Mutating a nanobody against a peptidylprolyl isomerase

A tryptophan, the only one in the target chain, sits on a helix among the phenylalanines and tyrosines of the binding site. The target is a peptidylprolyl isomerase, and the site also includes a proline-rich loop and several charged and polar residues. The binder is a nanobody with three binding loops, CDR1, CDR2 and CDR3.

Target sequence: MSAQLEKKVLTPGDGVTKPQAGKKVTVHYDGRFPDGKQFDSSRSRGKPFQFTLGAGEVIKGWDQGVATMTLGEKALFTIPYQLAYGERGYPPVIPPKATLVFEVELLAV

Starting nanobody: QLQLVESGGGLVQAGGSMRLSCAASRNVNDRPMGWHRQAPGKQRELVAKIIMSDTDYADSVKGRFTISRDNTKNTVYLQMNSLKVEDTAVYYCAAYEAGKRYDYWGQGTQVTVSS

Folding the sequences together gives this model.
């Protein structure tokens, strides 16, 4: 059981302002499969995506990954299916056992 | 939070056409969206989906149905042509939320195709 989240920083954040478990965070995201095909993006919707960090409102890879970011950071997360939607997937959007690639930008903590 | 309301259903003769609308309460640009249907006594099935600009369809409706969206009206459409009696069902609009574990669904609109 050693599936691990991979992170690549694309744009550094401020290095000091961290999101806190139990608090609302605000992000923009772009979701892709490993072949580069995009399945969702928040950027064109005018309202960024918000969730409570560490509360299980989102897939495990997001809770783990966003917790490592600082304000203003943009990061690329490669999320193995065990930390995403698992063996069942999220029909009809995410197939079973899908690895996902998310670009996440931390806009507010 | 996100609310979806279907409209445009009703009674139509076999061979006819009908356009369903799904009005979203918020902007749904680039959000994965789908149309499902449930005929009496059957399980709900995916009819069409739109993921970014890519569309996909159930084999039973391919070539006859078209999903599209109008981002200026926060509305997703299902154009149904060459309707058959077996297309009779309640049609549901769905919106999916990447990162989260649950969907948003409308209340459904009845489509009845008479022979």
């Amino acid at each position: 059981m050693s599936a691990q989240l991979e992170k690549k920083v694309l744009t550094p954040g401020d290095g000091v302002t961290k999101p806190q478990a139990g608090k609302k965070v605000t992000v923009h995201y772009d979701g892709r499969f490993p072949d580069g095909k995009q399945f969702d993006s928040s950027r064109s919707r005018g309202k960024p995506f918000q969730f409570t960090l560490g509360a299980g409102e989102v897939i495990k890879g997001w809770d783990q990954g966003v917790a490592t970011m600082t304000l203003g950071e943009k990061a690329l997360f490669t999320i193995p299916y065990q930390l995403a939607y698992g063996e069942r997937g999220y029909p009809p959007v995410i197939p079973p056992k899908a690895t996902l690639v998310f670009e996440v930008e931390l806009l507010a903590v | 939070q996100l609310q979806l309301v279907e409209s445009g259903g009703g009674l139509v003769q076999a061979g006819g056409s009908m356009r369903l609308s799904c009005a979203a309460s918020r902007n749904v640009n680039d959000r994965p969206m789908g149309w499902h249907r449930q005929a009496p006594g059957k399980q709900r099935e995916l009819v069409a989906k739109i993921i970014m600009s890519d569309t996909d369809y159930a084999d039973s409706v391919k070539g006859r149905f078209t999903i599209s969206r109008d981002n200026t009206k926060n509305t997703v459409y299902l154009q149904m042509n060459s309707l058959k009696v077996e297309d009779t069902a309640v049609y549901y609009c769905a919106a999916y939320e990447a990162g989260k574990r649950y969907d948003y669904w409308g209340q459904g609109t009845q489509v009845t195709v008479s022979s």

All structures and changes in binding described here are computed, and none has been checked by experiment. Residues are numbered sequentially along each chain, not by an antibody scheme. Each trial mutates the template, meaning the best nanobody so far, and is compared with it.

Trial 1. I51→F + Y96→D alters two loops. I51 in CDR2 rests against target F39 and V93, and Y96 in CDR3 against target Y90, P92 and V93. By the model's reckoning, the variant is a much weaker binder than the template. No reliable bound structure emerges. Phenylalanine may crowd its neighbours and aspartate brings a charge to a nonpolar surface, but their effects cannot be separated.

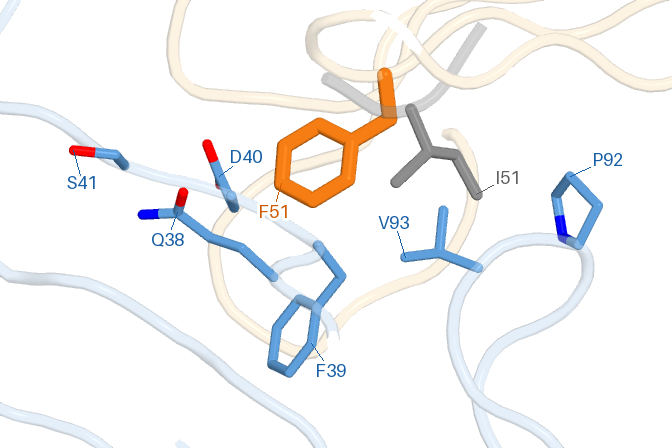
I51→F laid onto the template's pose near target F39 and V93, with the old side chain in gray, the new one in orange and target residues in blue. Each close-up shows one of several predicted models, with close polar atoms joined by dashes; a bond that most other predictions lack is treated as absent in the text.

Trial 2. R31→D reverses a CDR1 charge that lies against the similarly charged target R45. The predicted verdict is neutral for binding, and the template stays. D31 forms a salt bridge with target R45 but sits close to target D40, so it probably trades one repulsion for another.

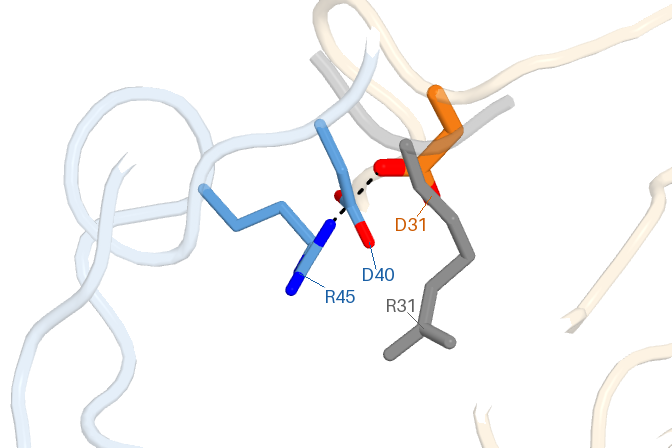
R31→D with target D40 and R45.

Trial 3. R31→Y + Y96→V replaces the arginine beside target R45 and the tyrosine on target Y90, P92 and V93. The pair is computed to destabilize the complex greatly. The variant cannot be placed on the target with confidence. Valine may be too short to cover the proline-rich loop, though binder Y31 could also be responsible.

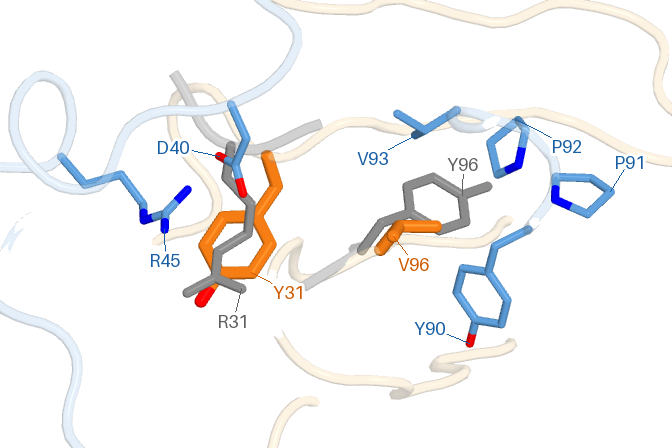
R31→Y + Y96→V with target R45, Y90, P92 and V93.

Trial 4. I51→Y + A98→V enlarges two side chains. I51 touches target F39 and V93, while A98 in CDR3 touches target F39, D40 and F102 and bonds to that aspartate through its backbone. Relative to the template, the pair is predicted to make a far poorer binder. Its bound arrangement is uncertain. Both positions meet target F39, so added bulk at either could disturb the fit.

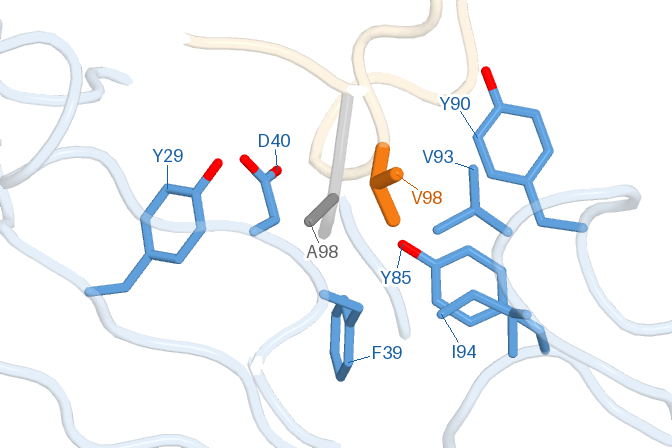
A98→V with target F39, D40, Y85 and V93.

Trial 5. D30→Y + R31→F puts two aromatic rings into CDR1, where D30 hydrogen-bonds to target S44 and R31 leans on target R45. The model rates this variant a much weaker binder. With no trustworthy structure to inspect, one can only suggest that two bulky, uncharged rings suit this polar patch poorly.

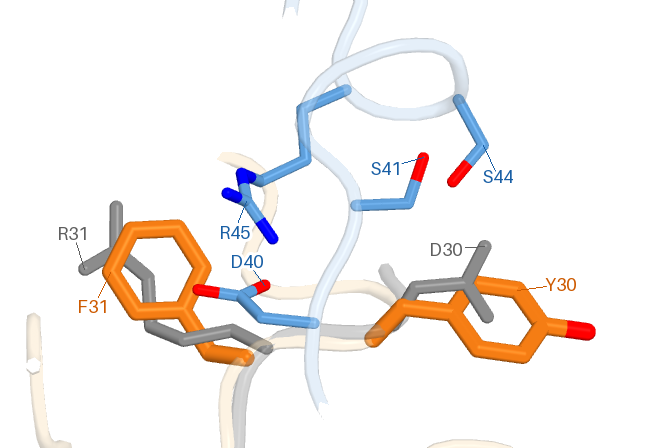
D30→Y + R31→F laid onto the template's pose near target D40, S44 and R45.

Trial 6. A98→V alone adds two methyl groups to the alanine that meets target F39, D40 and F102. The computed verdict is strongly stabilizing, and the variant becomes the template. V98 keeps target F39, reaches target Y85, V93 and I94, and now makes its backbone hydrogen bond to that tyrosine, in place of binder G99. The branched side chain probably fills a hydrophobic space that alanine left partly empty. The loss in trial 4 therefore points to I51→Y, alone or in combination with valine.

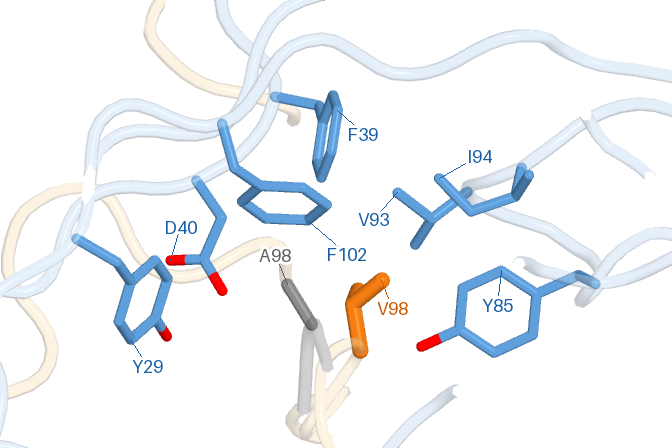
A98→V with target F39, Y85, V93 and I94.

Trial 7. Y102→K changes a CDR3 residue whose backbone hydrogen-bonds to target Y90. The mutation is predicted to stabilize the complex and joins V98 in the template. K102 makes the same backbone bond, so the contacts do not explain the gain.

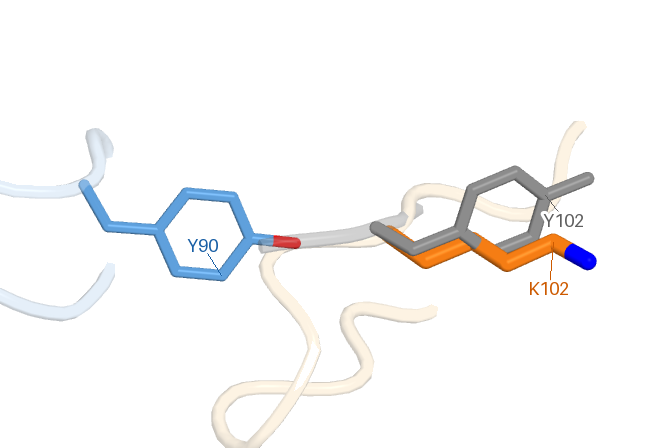
Y102→K with target Y90.

Trial 8. P32→G + Y96→D removes two rings, the CDR1 proline against target D40 and V93 and the tyrosine against target Y90, P92 and V93. Relative to the template, the variant is expected to bind far more poorly. The model settles on no dependable pose. Glycine may loosen CDR1, and aspartate is a poor substitute for an aromatic face. All three variants lacking binder Y96 have fared badly, although each carries a second mutation.

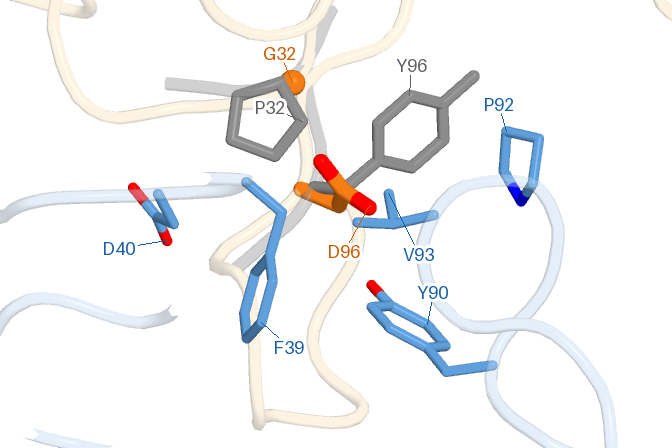
P32→G + Y96→D laid onto the template's pose near target D40, Y90, P92 and V93.

Trial 9. D30→S shortens and neutralizes the side chain that hydrogen-bonds to target S44. By the model's reckoning, this is a weaker binder than the template. Serine keeps the bond, which suggests that aspartate offers something more, perhaps a negative charge near target R45.

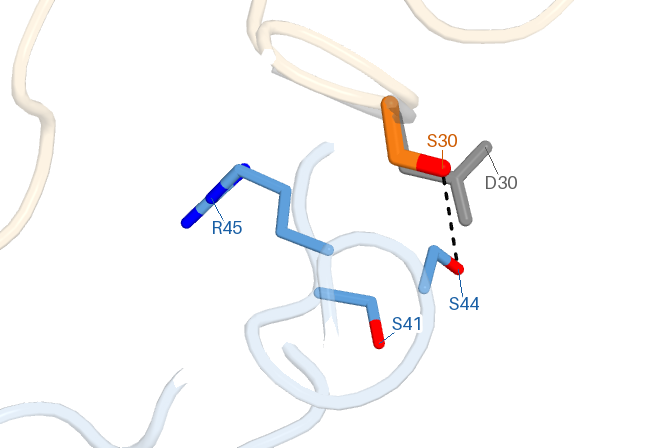
D30→S with target S41, S44 and R45.

Trial 10. P32→V exchanges the proline on target D40 and V93 for a nonpolar residue of similar size. The predicted verdict is strongly destabilizing. No convincing complex is obtained. Since neither this variant nor the glycine variant of trial 8 fares well, proline's restraint on the backbone may be what holds CDR1 in shape.

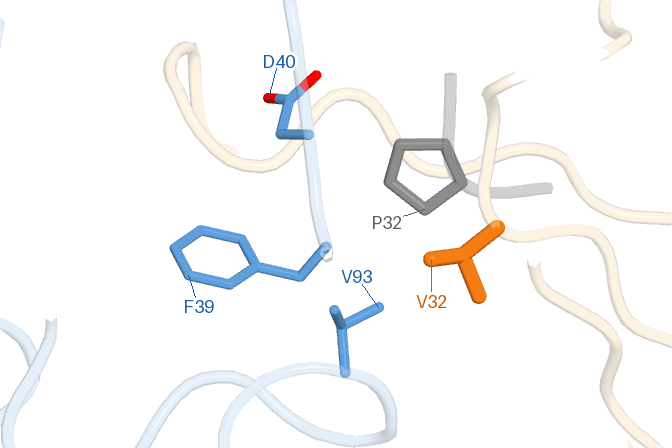
P32→V with target F39, D40 and V93.

Trial 11. D30→N keeps the shape of the residue bonded to target S44 while removing its charge. The mutation is computed to destabilize the complex. N30 both hydrogen-bonds to target S44 and rests against it. With size and bonding preserved, the missing charge is the likeliest cause.

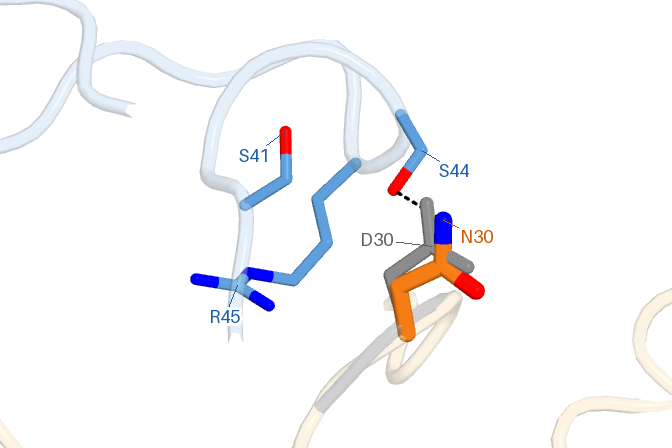
D30→N with target S41, S44 and R45.

Trial 12. G99→R adds a long, charged side chain in CDR3, where glycine only grazes target F49, E57, V58, I59 and Y85. Relative to the template, it makes a poorer binder in the model. R99 reaches target Y29, F49 and W62 and hydrogen-bonds to the first of these, but it also approaches target R45. Binder Y96, E97 and K100 each give up some packing. Placing a positive charge in an aromatic pocket, near another positive charge, probably costs more than the new contacts return.

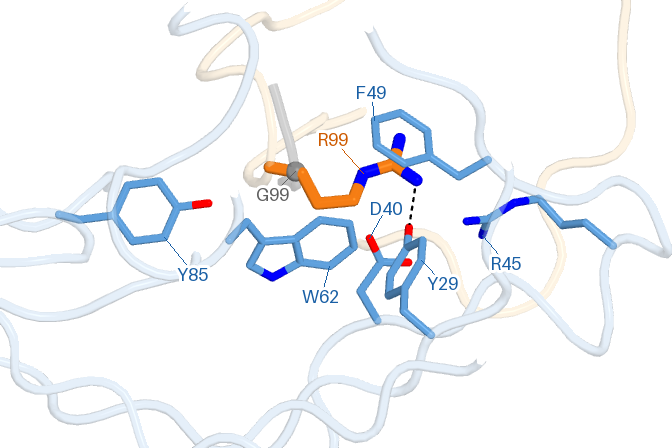
G99→R with target Y29, R45, F49 and W62.

Trial 13. N29→V + K100→R changes CDR1 and CDR3. N29 touches target S44 and hydrogen-bonds to its backbone. K100 lies on target F49 and F51, bonds to the backbone of target Q50 and forms a salt bridge with target E57. The model judges the variant a weaker binder. V29 loses the bond to target S44, while R100 keeps all of lysine's partners except target F51. The lost hydrogen bond is a plausible cause, but neither mutation is tested alone.

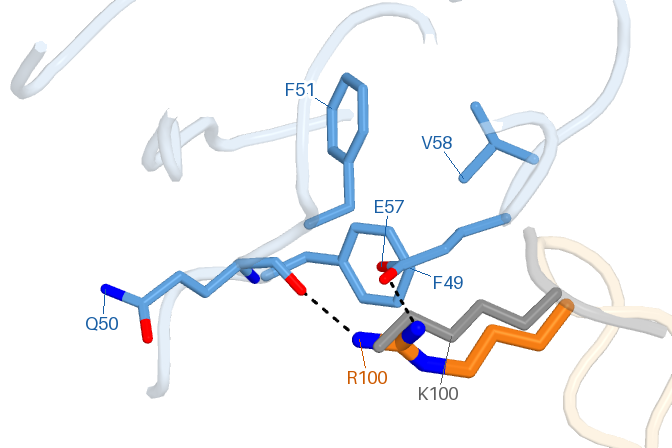
K100→R with target F49, Q50, F51 and E57.

Trial 14. N27→D + K49→V replaces a CDR1 asparagine touching target R45 and a CDR2 lysine that lies on target P92 and bonds to its backbone. The computed verdict is neutral, so neither mutation is kept. D27 gains a hydrogen bond to the backbone of target G46, whereas V49 still touches target P92 but loses its bond. The effects may cancel, or both may be small.

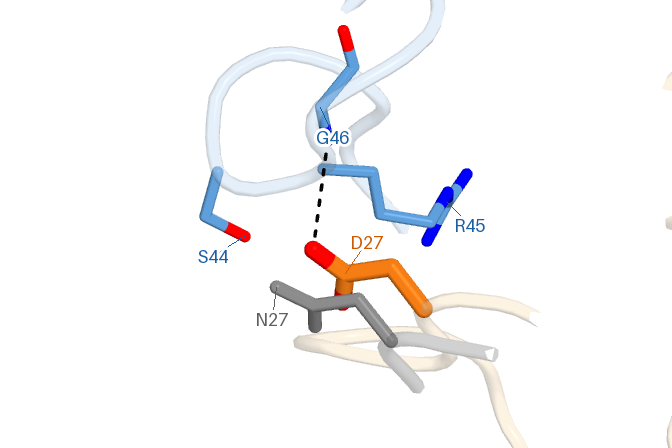
N27→D with target S44, R45 and G46.

Trial 15. D30→Q puts a longer, neutral amide in place of the aspartate bonded to target S44. The change is predicted to destabilize the complex. Q30 touches and hydrogen-bonds to both target S41 and S44, yet the extra contacts apparently cannot make up for the charge, which serine and asparagine also lack.

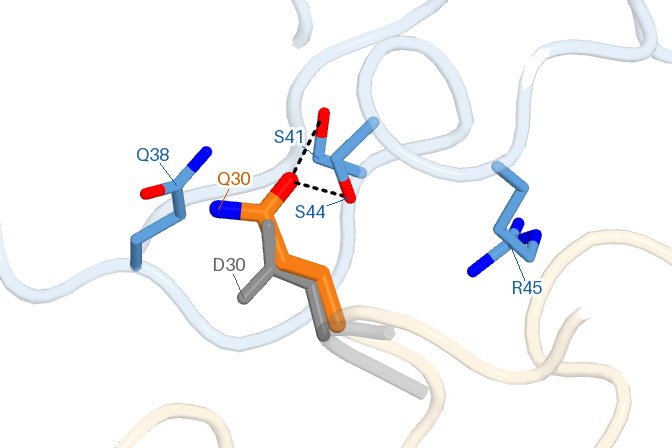
D30→Q with target Q38, S41, S44 and R45.

Trial 16. N29→I replaces the asparagine whose side chain bonds to the backbone of target S44 and whose own backbone bonds to target R45. Relative to the template, the variant is a poorer predicted binder. I29 lies against both residues but keeps only the bond to target R45. Valine loses the same side-chain bond in trial 13, which suggests that this position needs a polar group.

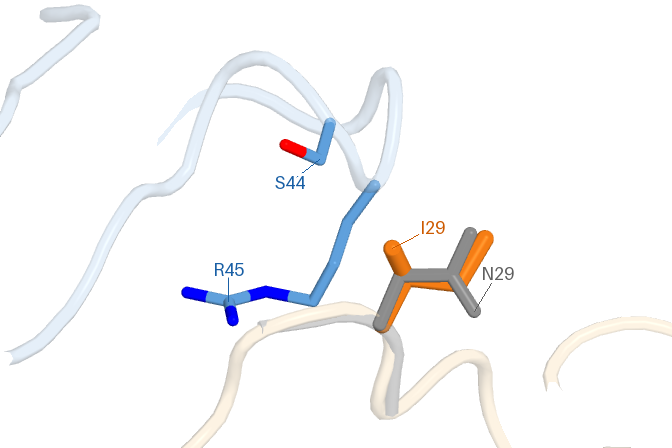
N29→I with target S44 and R45.

Trial 17. G99→M + K100→R changes neighbours in CDR3: the glycine that brushes target F49 and nearby residues, and the lysine that meets target F49, Q50, F51 and E57. By the model's reckoning, the variant is a stronger binder, and it becomes the template. M99 nestles among target Y29, F49, W62 and F102, and R100 retains target F49, Q50 and E57. Binder R101 gains hydrogen bonds to the backbone of target G56 and V58, while binder Y96, E97 and V98 lose some packing. Methionine plausibly fills the aromatic pocket without the charge that arginine brings in trial 12, although the gain can be assigned only to the pair.

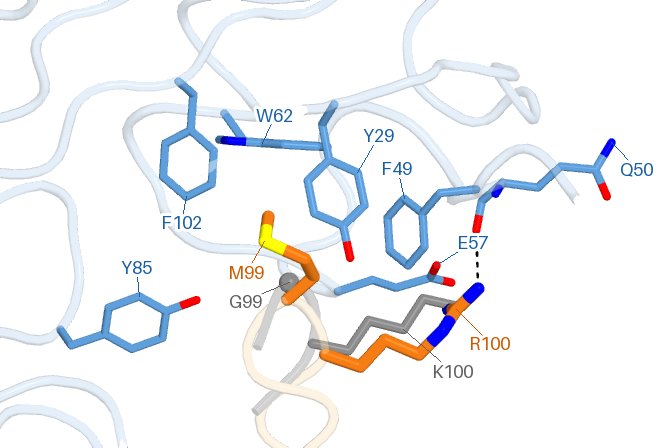
G99→M + K100→R with target Y29, F49, Q50, E57, W62 and F102.

The best design overall carries A98→V + G99→M + K100→R + Y102→K. It is predicted to bind far better than the starting nanobody, and its interface is modelled with confidence.

Final nanobody: QLQLVESGGGLVQAGGSMRLSCAASRNVNDRPMGWHRQAPGKQRELVAKIIMSDTDYADSVKGRFTISRDNTKNTVYLQMNSLKVEDTAVYYCAAYEVMRRKDYWGQGTQVTVSS

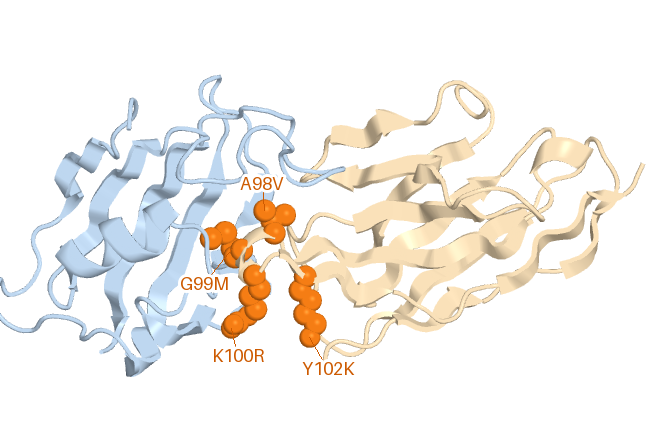
The final complex, with the target in pale blue, the binder in pale orange and the side chains that differ from the start as orange spheres.

Against this target, the predictions favor a CDR3 that brings nonpolar side chains to the aromatic site. The clearest case is valine at binder position 98, against target Y85, V93 and I94. Methionine at 99, reaching target W62, is favored together with arginine at 100, which pairs with target E57. Lysine is preferred to tyrosine at binder position 102, for no evident structural reason.

Around that core, the predictions favor keeping the binder's hydrogen-bonding N29, negatively charged D30 and rigid P32. They also support binder Y96 on the proline-rich loop and binder I51 against target F39, though only through paired mutations. The changes to avoid in the binder are a positive charge at 99, a nonpolar residue at 29, a neutral one at 30, loss of the proline at 32 and, more tentatively, an aromatic ring at 51 or a small or acidic side chain at 96.